Fitting a helical minibinder to a ribbon-helix-helix protein

The surface this binder covers belongs to a ribbon-helix-helix domain-containing protein from Paracoccus. It runs from a pair of strands, with exposed serine, methionine and proline, past a loop and the start of a helix, to another helix bearing arginines and a glutamine. An 82-residue minibinder lies across it, using its first and third helices.

Target sequence: MIDLPPMDRPRKRSVMVEGHPTSVSLEDAFWSGLRRMAQSEGLGLSQLVAEIDRRRPVEVGLATAIRLAVLARREQPPAEMADARHQVGAARQDDPVNDGGR

Starting binder sequence: SIAEEASRAAIYALERMIAEVEEAADEGKISEETAERILEILRRAVEEMPDDTPELRRLRDFAEKKLEEVKEEILERLRRRQ

The predicted pose of the binder on its target:
Amino acid sequence: MIDLPPMDRPRKRSVMVEGHPTSVSLEDAFWSGLRRMAQSEGLGLSQLVAEIDRRRPVEVGLATAIRLAVLARREQPPAEMADARHQVGAARQDDPVNDGGR
Amino acid sequence: SIAEEASRAAIYALERMIAEVEEAADEGKISEETAERILEILRRAVEEMPDDTPELRRLRDFAEKKLEEVKEEILERLRRRQ
Repeated sequence: MIDLPPMDRPRKRSVMVEGHPTSVSLEDAFWSGLRRMAQSEGLGLSQLVAEIDRRRPVEVGLATAIRLAVLARREQPPAEMADARHQVGAARQDDPVNDGGR
Repeated sequence: SIAEEASRAAIYALERMIAEVEEAADEGKISEETAERILEILRRAVEEMPDDTPELRRLRDFAEKKLEEVKEEILERLRRRQ
């Protein structure tokens, strides 16, 4: 009864962090989740990665931070129903709570 | 520099276009041939990016590498659907 995702090895993904080319190794499932997260937030992929990189603890690698962000998003989609139809200040969701220490 | 900012903007636009192709591929709404044609158009656009300085060259090389990675992933995904 378990629905498992496709399980492939990590692949090297080219990303930009604050205008600097870099790379991160991510499995397809996490990469796809990251792309959907960016689409949902109305962000470009590199913009989302840069935000994750800026907020991650220094001891947590970028790939790990991305995996944690994707995991947390699947459990609590931000503004999933609100969609900002009202003038409520779309940034009502929490501060960055995905501190890698969990 | 203005040129560097323009190249970064081009990369962000490229990312948006790639995301549309990937989504169409995931949904089975695009053929392998059509995906290859679109990606080739994007590759040619990337070849016109400036490379006059080391940083501009780095940005262009990044865009080229990004497209190659995406091409491999999209083609594999389309073959898996078949």

Every complex described here is a computed model, and every binding outcome is a prediction drawn from such models, not a measurement. Each mutant is compared with the parent, meaning the best design up to that point.

Mutant 1. What does Glu22Thr do in the binder's first helix? Result: It is expected to hurt. In the parent, Glu22 rests against the target's Arg35 and forms a salt bridge with it. Threonine is shorter and uncharged, and the mutant cannot be placed reliably on the target. Loss of the charge pair is a likely cause, and Glu22 stays.

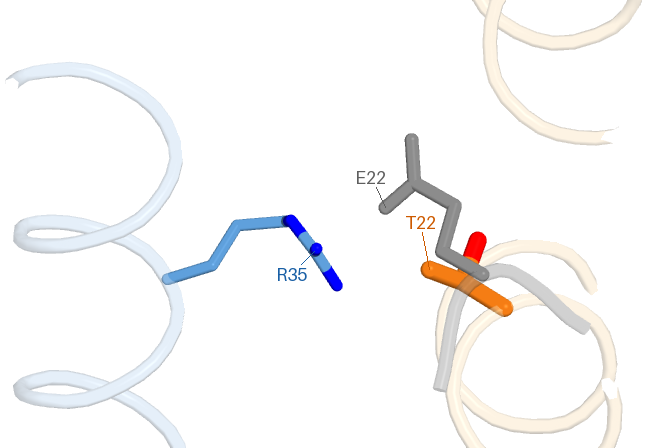
Glu22Thr beside target Arg35, with the old side chain in gray, the new one in orange and the target's residues in blue. Each close-up shows one of several predicted models, with close polar atoms joined by dashes; the discussion ignores those that don't recur across predictions.

Mutant 2. How does Glu22Gln, a closer match in shape, compare? Result: This substitution is also expected to hurt. Glutamine has the reach of glutamate but ends in a neutral amide, which cannot form a salt bridge with target Arg35. Again no dependable binding arrangement emerges, suggesting that the negative charge matters here and length alone is not enough.

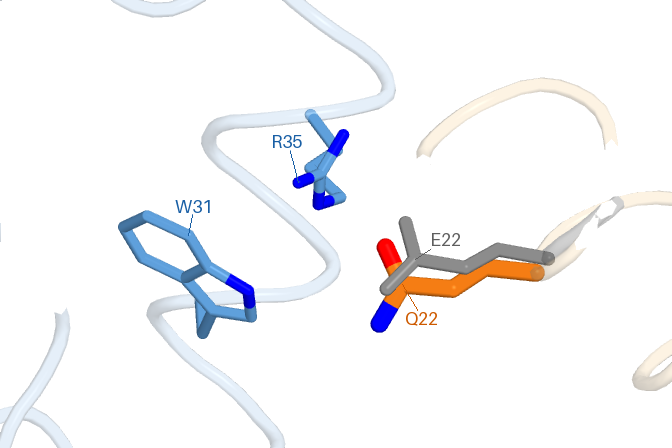
Glu22Gln laid onto the parent's pose, with target Trp31 and Arg35.

Mutant 3. What about Glu23Ile, one position along? Result: It is expected to help a great deal. Glu23 makes a hydrogen bond to target Gln39, whereas isoleucine nestles against both Gln39 and Arg36. The binder's Arg16 also gains contact with target Leu43, and its Ala19 with target Arg35. A nonpolar side chain probably suits the hydrocarbon stems of the target's long polar residues. This mutant becomes the parent.

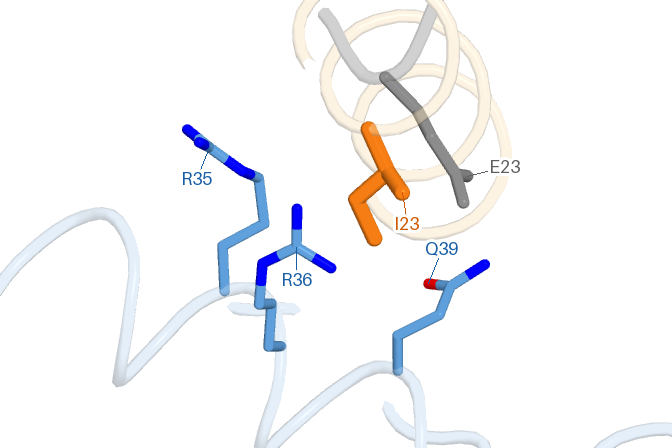
Glu23Ile with target Arg35, Arg36 and Gln39.

Mutant 4. What happens with Glu15Phe in the first helix and Arg58Tyr in the third? Result: The pair is expected to hurt badly and is dropped. The binder's Glu15 hydrogen bonds to the backbone of target Leu45 and Ser46 and to the Ser46 side chain, while its Arg58 leans on target Pro21. The mutant has no trustworthy placement. Phenylalanine cannot make those hydrogen bonds, which is a plausible cause, but the two substitutions are not tested separately.

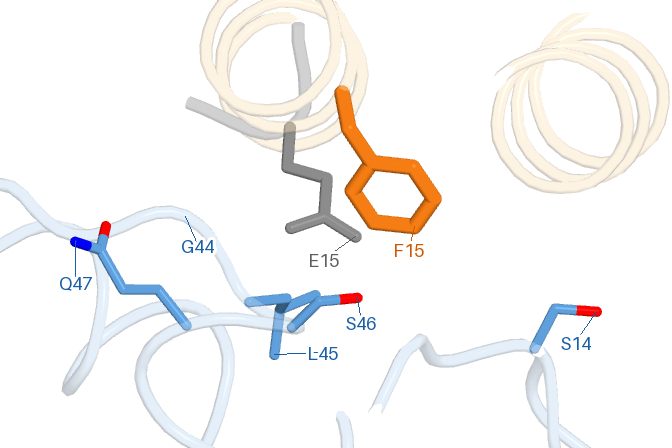
Glu15Phe laid onto the parent's pose, with target Ser14, Gly44, Leu45, Ser46 and Gln47.

Mutant 5. How do Glu22Tyr and Glu73Asp fare together? Result: They are expected to hurt severely, so the parent stands. Both binder glutamates form salt bridges, Glu22 with target Arg35 and Glu73, on the third helix, with target Arg11. Tyrosine removes one charge and aspartate shortens the reach of the other. Either could matter, and the modelled complex is too uncertain to show new contacts.

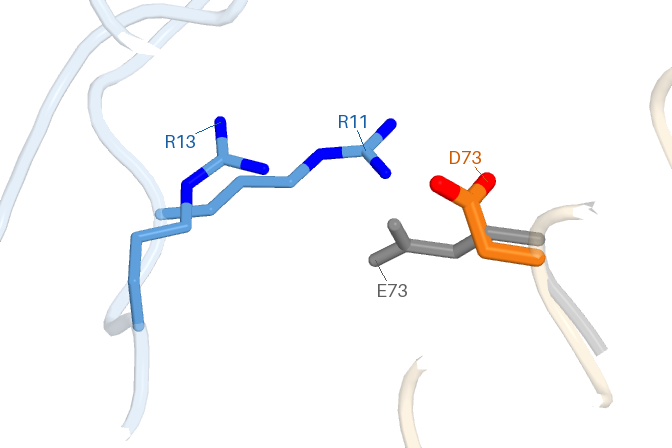
Glu73Asp laid onto the parent's pose, with target Arg11 and Arg13.

Mutant 6. What does Arg58Met do on the third helix? Result: It is expected to help, and Met58 is carried forward. Old and new side chains both lie against target Pro21, so the contacts alone do not explain the gain. Methionine may simply be a better neighbor for the nonpolar proline ring, covering it without bringing a charge along.

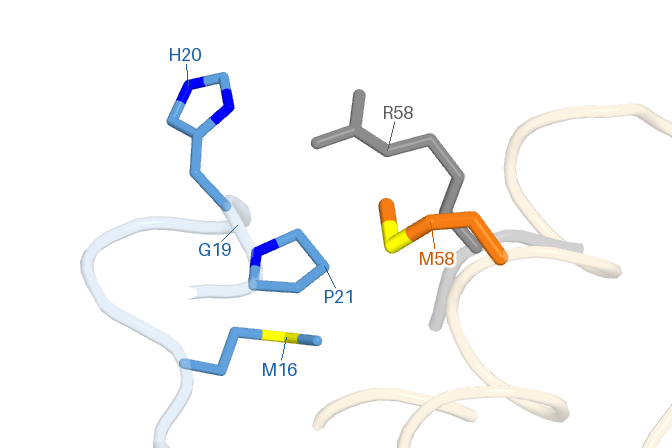
Arg58Met with target Met16, Gly19, His20 and Pro21.

Mutant 7. What follows from reversing a charge with Glu69Arg? Result: The reversal is expected to hurt a lot and is not kept. From the third helix, Glu69 hydrogen bonds to both the backbone and the side chain of target Ser14. Arginine loses these bonds and only grazes target Lys12, and the binder shifts position. A positive side chain is probably unwelcome beside a target strand that already carries Lys12 and Arg13.

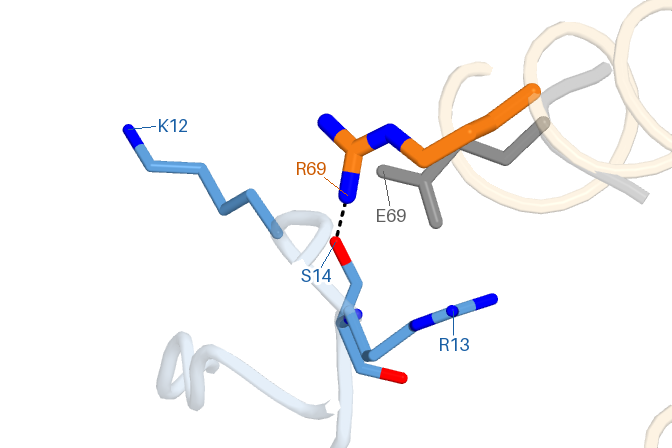
Glu69Arg with target Lys12, Arg13 and Ser14.

Mutant 8. What if the third helix takes both Phe62Trp and Glu73Leu? Result: Little change is expected, and the parent stays. Tryptophan covers the same target residues as phenylalanine: Ser14, Val15, Met16 and Pro21. Leucine gives up the salt bridge that Glu73 makes to target Arg13 in this parent. The binder also loses Ile11's contact with target Met16 and Glu69's hydrogen bonds to target Ser14. The contacts do not reveal why these losses are tolerated.

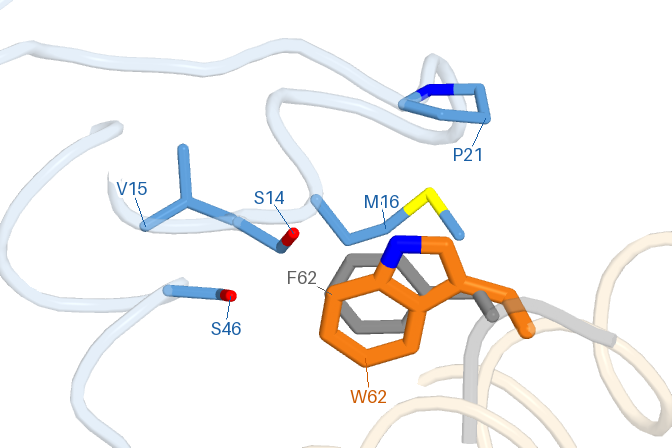
Phe62Trp with target Ser14, Val15, Met16, Pro21 and Ser46.

Mutant 9. Where does Lys65Ile leave the design? Result: It is expected to make no real difference. Either side chain at this third-helix position just brushes target Ser14, although the binder's Glu69 gains some packing against that serine in the mutant. Position 65 seems too peripheral for the swap to count, and lysine remains.

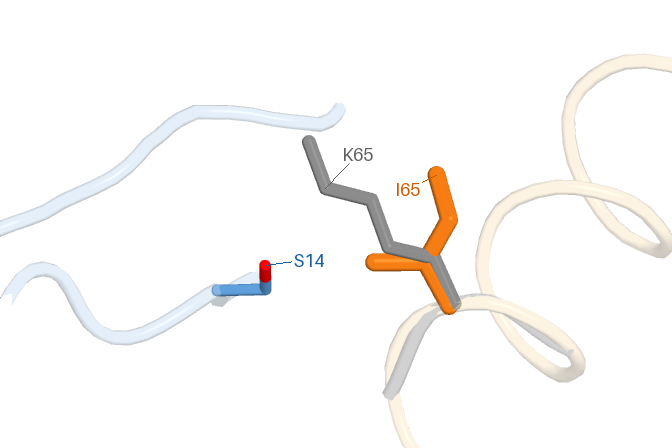
Lys65Ile beside target Ser14.

Mutant 10. What comes of shortening two side chains with Glu22Asp and Val70Ala? Result: Together they are expected to help, and both enter the parent. Aspartate keeps the packing and salt bridge with target Arg35, while position 70 has no consistent target contact before or after. Arg35 gains a salt bridge with the binder's Glu73 and loses its contacts with the binder's Ile23 and Asp26. Target Gln39 picks up a hydrogen bond from the backbone of binder Arg16 and packing from binder Ala19. The smaller residues may let the helices settle differently, but neither can be credited alone.

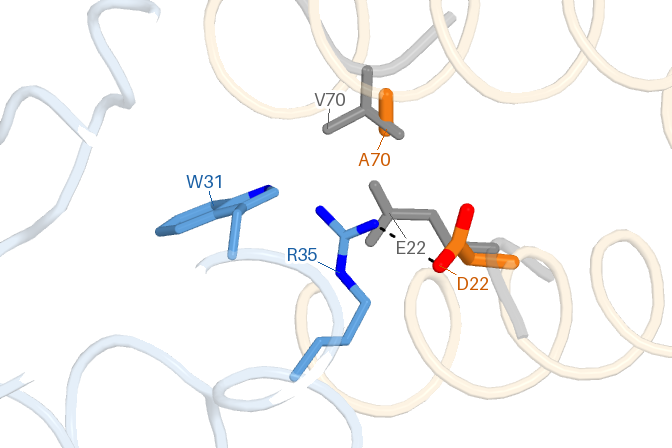
Glu22Asp and Val70Ala with target Trp31 and Arg35.

Mutant 11. How does the first helix respond to Ile23Gln with Asp26Tyr? Result: This combination is expected to hurt greatly and is set aside. Gln23 trades isoleucine's packing against target Arg36 and Gln39 for a hydrogen bond to Arg36, and Tyr26 rests on Arg36 where aspartate forms a salt bridge. The binder's Glu27 also loses its salt bridge to Arg36, its Glu15 slips off target Gly44, and its Arg16 loses the backbone bond to Gln39. Leaving Arg36 without its acidic and aliphatic partners probably contributes.

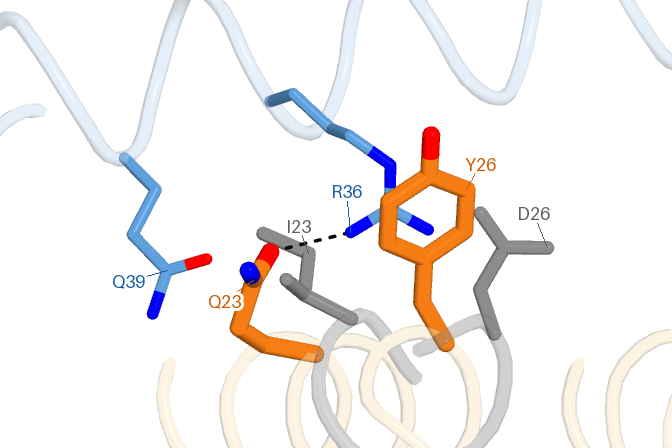
Ile23Gln and Asp26Tyr with target Arg36 and Gln39.

Mutant 12. What is the effect of Lys66Thr in the third helix? Result: It is expected to help, making this the new parent. Lys66 lies against target Ser14 and hydrogen bonds to its backbone, whereas threonine hardly reaches it. Meanwhile the binder's Glu73 gains a hydrogen bond to target Trp31. That bond, or the removal of a long positive side chain near a basic strand, may outweigh the lost contact.

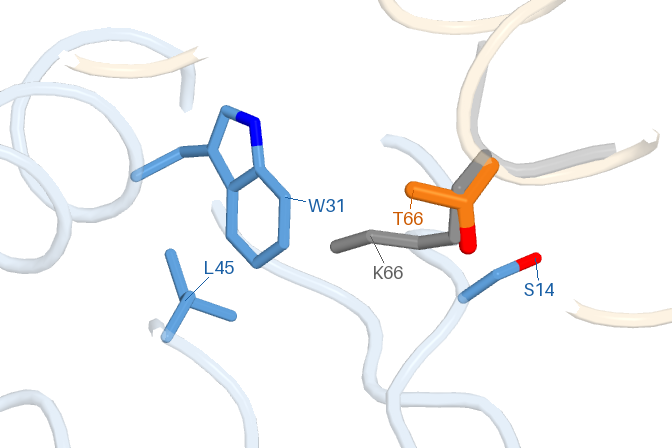
Lys66Thr with target Ser14, Trp31 and Leu45.

Mutant 13. What does Ala19Leu do in the first helix? Result: The substitution is expected to hurt sharply, so alanine stays. Ala19 only skims target Arg35 and Gln39, while leucine presses against target Arg35 and Ala38. The binder's Glu73 loses its bond to target Trp31, and its Arg77 ends up near the similarly charged Arg35. The added bulk seems to disturb the polar contacts around it.

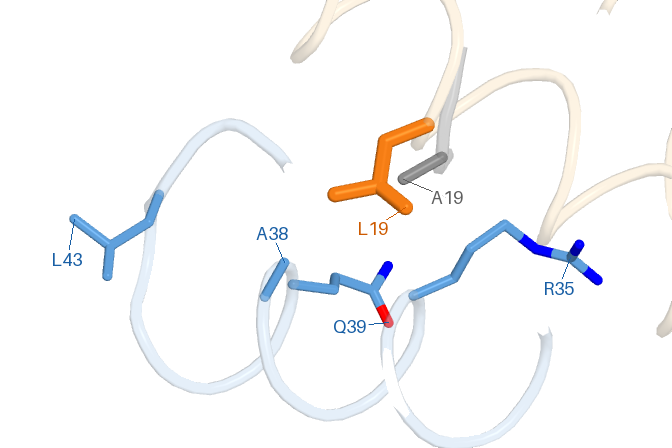
Ala19Leu with target Arg35, Ala38, Gln39 and Leu43.

Mutant 14. How about Met17Arg combined with Thr66Ser? Result: They are expected neither to help nor to hurt, and neither is adopted. Position 17, in the first helix, makes no lasting contact with the target as methionine or arginine. Ser66, like threonine, touches target Ser14 only lightly. The essentially unchanged interface fits the outcome.

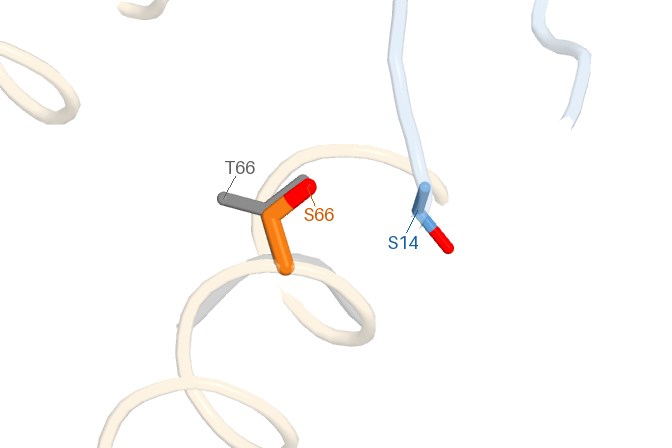
Thr66Ser beside target Ser14.

Mutant 15. What do Arg16Lys and Glu20Trp do to the first helix? Result: Predicted binding stays about level, and the parent is retained. Lysine keeps arginine's contact with target Leu43, adds one with Gly44 and hydrogen bonds to the backbone of Gly42 in the same target loop. Position 20 barely meets target Gln39 as either residue. The extra loop contacts bring no evident benefit in this pairing.

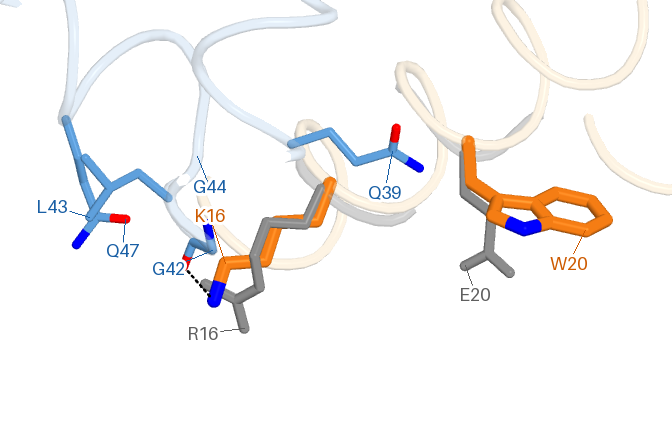
Arg16Lys and Glu20Trp with target Gln39, Gly42, Leu43, Gly44 and Gln47.

Mutant 16. What happens when Tyr12Phe removes a hydroxyl from the first helix? Result: The effect is expected to be roughly neutral, so tyrosine stays. The ring keeps target Gln47 as a neighbor but exchanges target Met16 for Leu43 and Gly44. The binder's Arg16 gains hydrogen bonds to target Gln39 and the Leu43 backbone, while its Glu15, Phe62 and Glu73 lose contact with target Gly44, Pro21 and Trp31, respectively. Gains and losses may cancel.

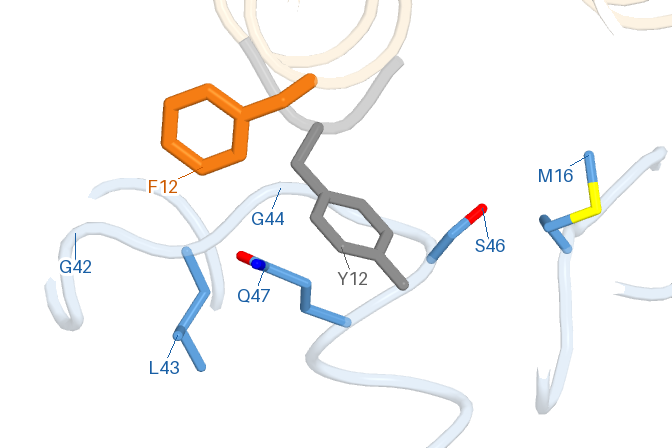
Tyr12Phe with target Met16, Gly42, Leu43, Gly44, Ser46 and Gln47.

Mutant 17. How do Glu15Ile and Glu20Ala fare as a pair? Result: They are expected to hurt heavily and are not kept. The mutant finds no convincing position on the target. In the parent, Glu20 scarcely contacts target Gln39, whereas Glu15 hydrogen bonds to target Leu45 and Ser46 at the start of a helix, where free backbone amides suit a carboxylate. Losing Glu15 is the likelier cause, though it is not isolated here.

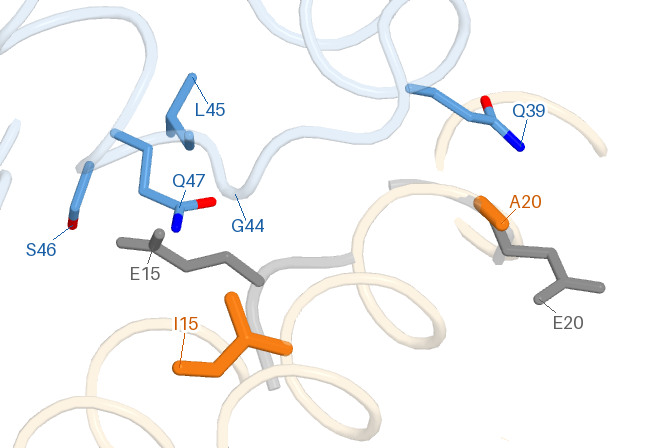
Glu15Ile and Glu20Ala with target Gln39, Gly44, Leu45, Ser46 and Gln47.

The best design overall is mutant 12, which carries Glu22Asp, Glu23Ile, Arg58Met, Lys66Thr and Val70Ala. It is predicted to bind far better than the starting design, and its interface is modelled with confidence.

Final binder sequence: SIAEEASRAAIYALERMIAEVDIAADEGKISEETAERILEILRRAVEEMPDDTPELRMLRDFAEKTLEEAKEEILERLRRRQ

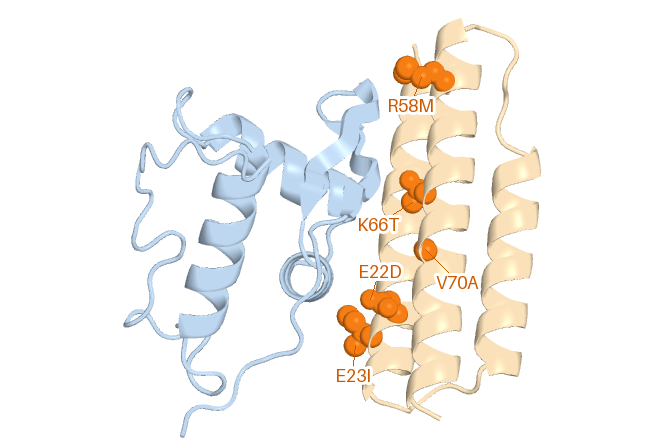
The final complex, with the target in pale blue, the binder in pale orange and the side chains that differ from the start as orange spheres.

For this target, the predictions favor well-placed acids with nonpolar packing beside them. On the binder's first helix, that means glutamate at 15 to meet target Leu45 and Ser46, an acid at 22 for target Arg35, and isoleucine at 23 against target Arg36 and Gln39, with acids at 26 and 27 also pairing with Arg36. The binder's Ile11, an aromatic ring at 12 and arginine or lysine at 16 cover target Met16 and the loop around Leu43.

On the third helix, the predictions favor methionine at 58 against target Pro21, an aromatic ring at 62 over the strands, and a small threonine or serine at 66. Glutamate at 69 suits target Ser14. The binder's Glu73 reaches target Arg13, Trp31 and Arg35, although one earlier mutant does without it at no net cost. Binder positions 17, 20 and 65 appear more forgiving. The changes to avoid are a neutral residue at 22, a bulky one like leucine at 19 and a positive charge at 69. Paired substitutions also argue against a hydrophobic residue at 15 and against stripping target Arg36 of its isoleucine and acidic partners.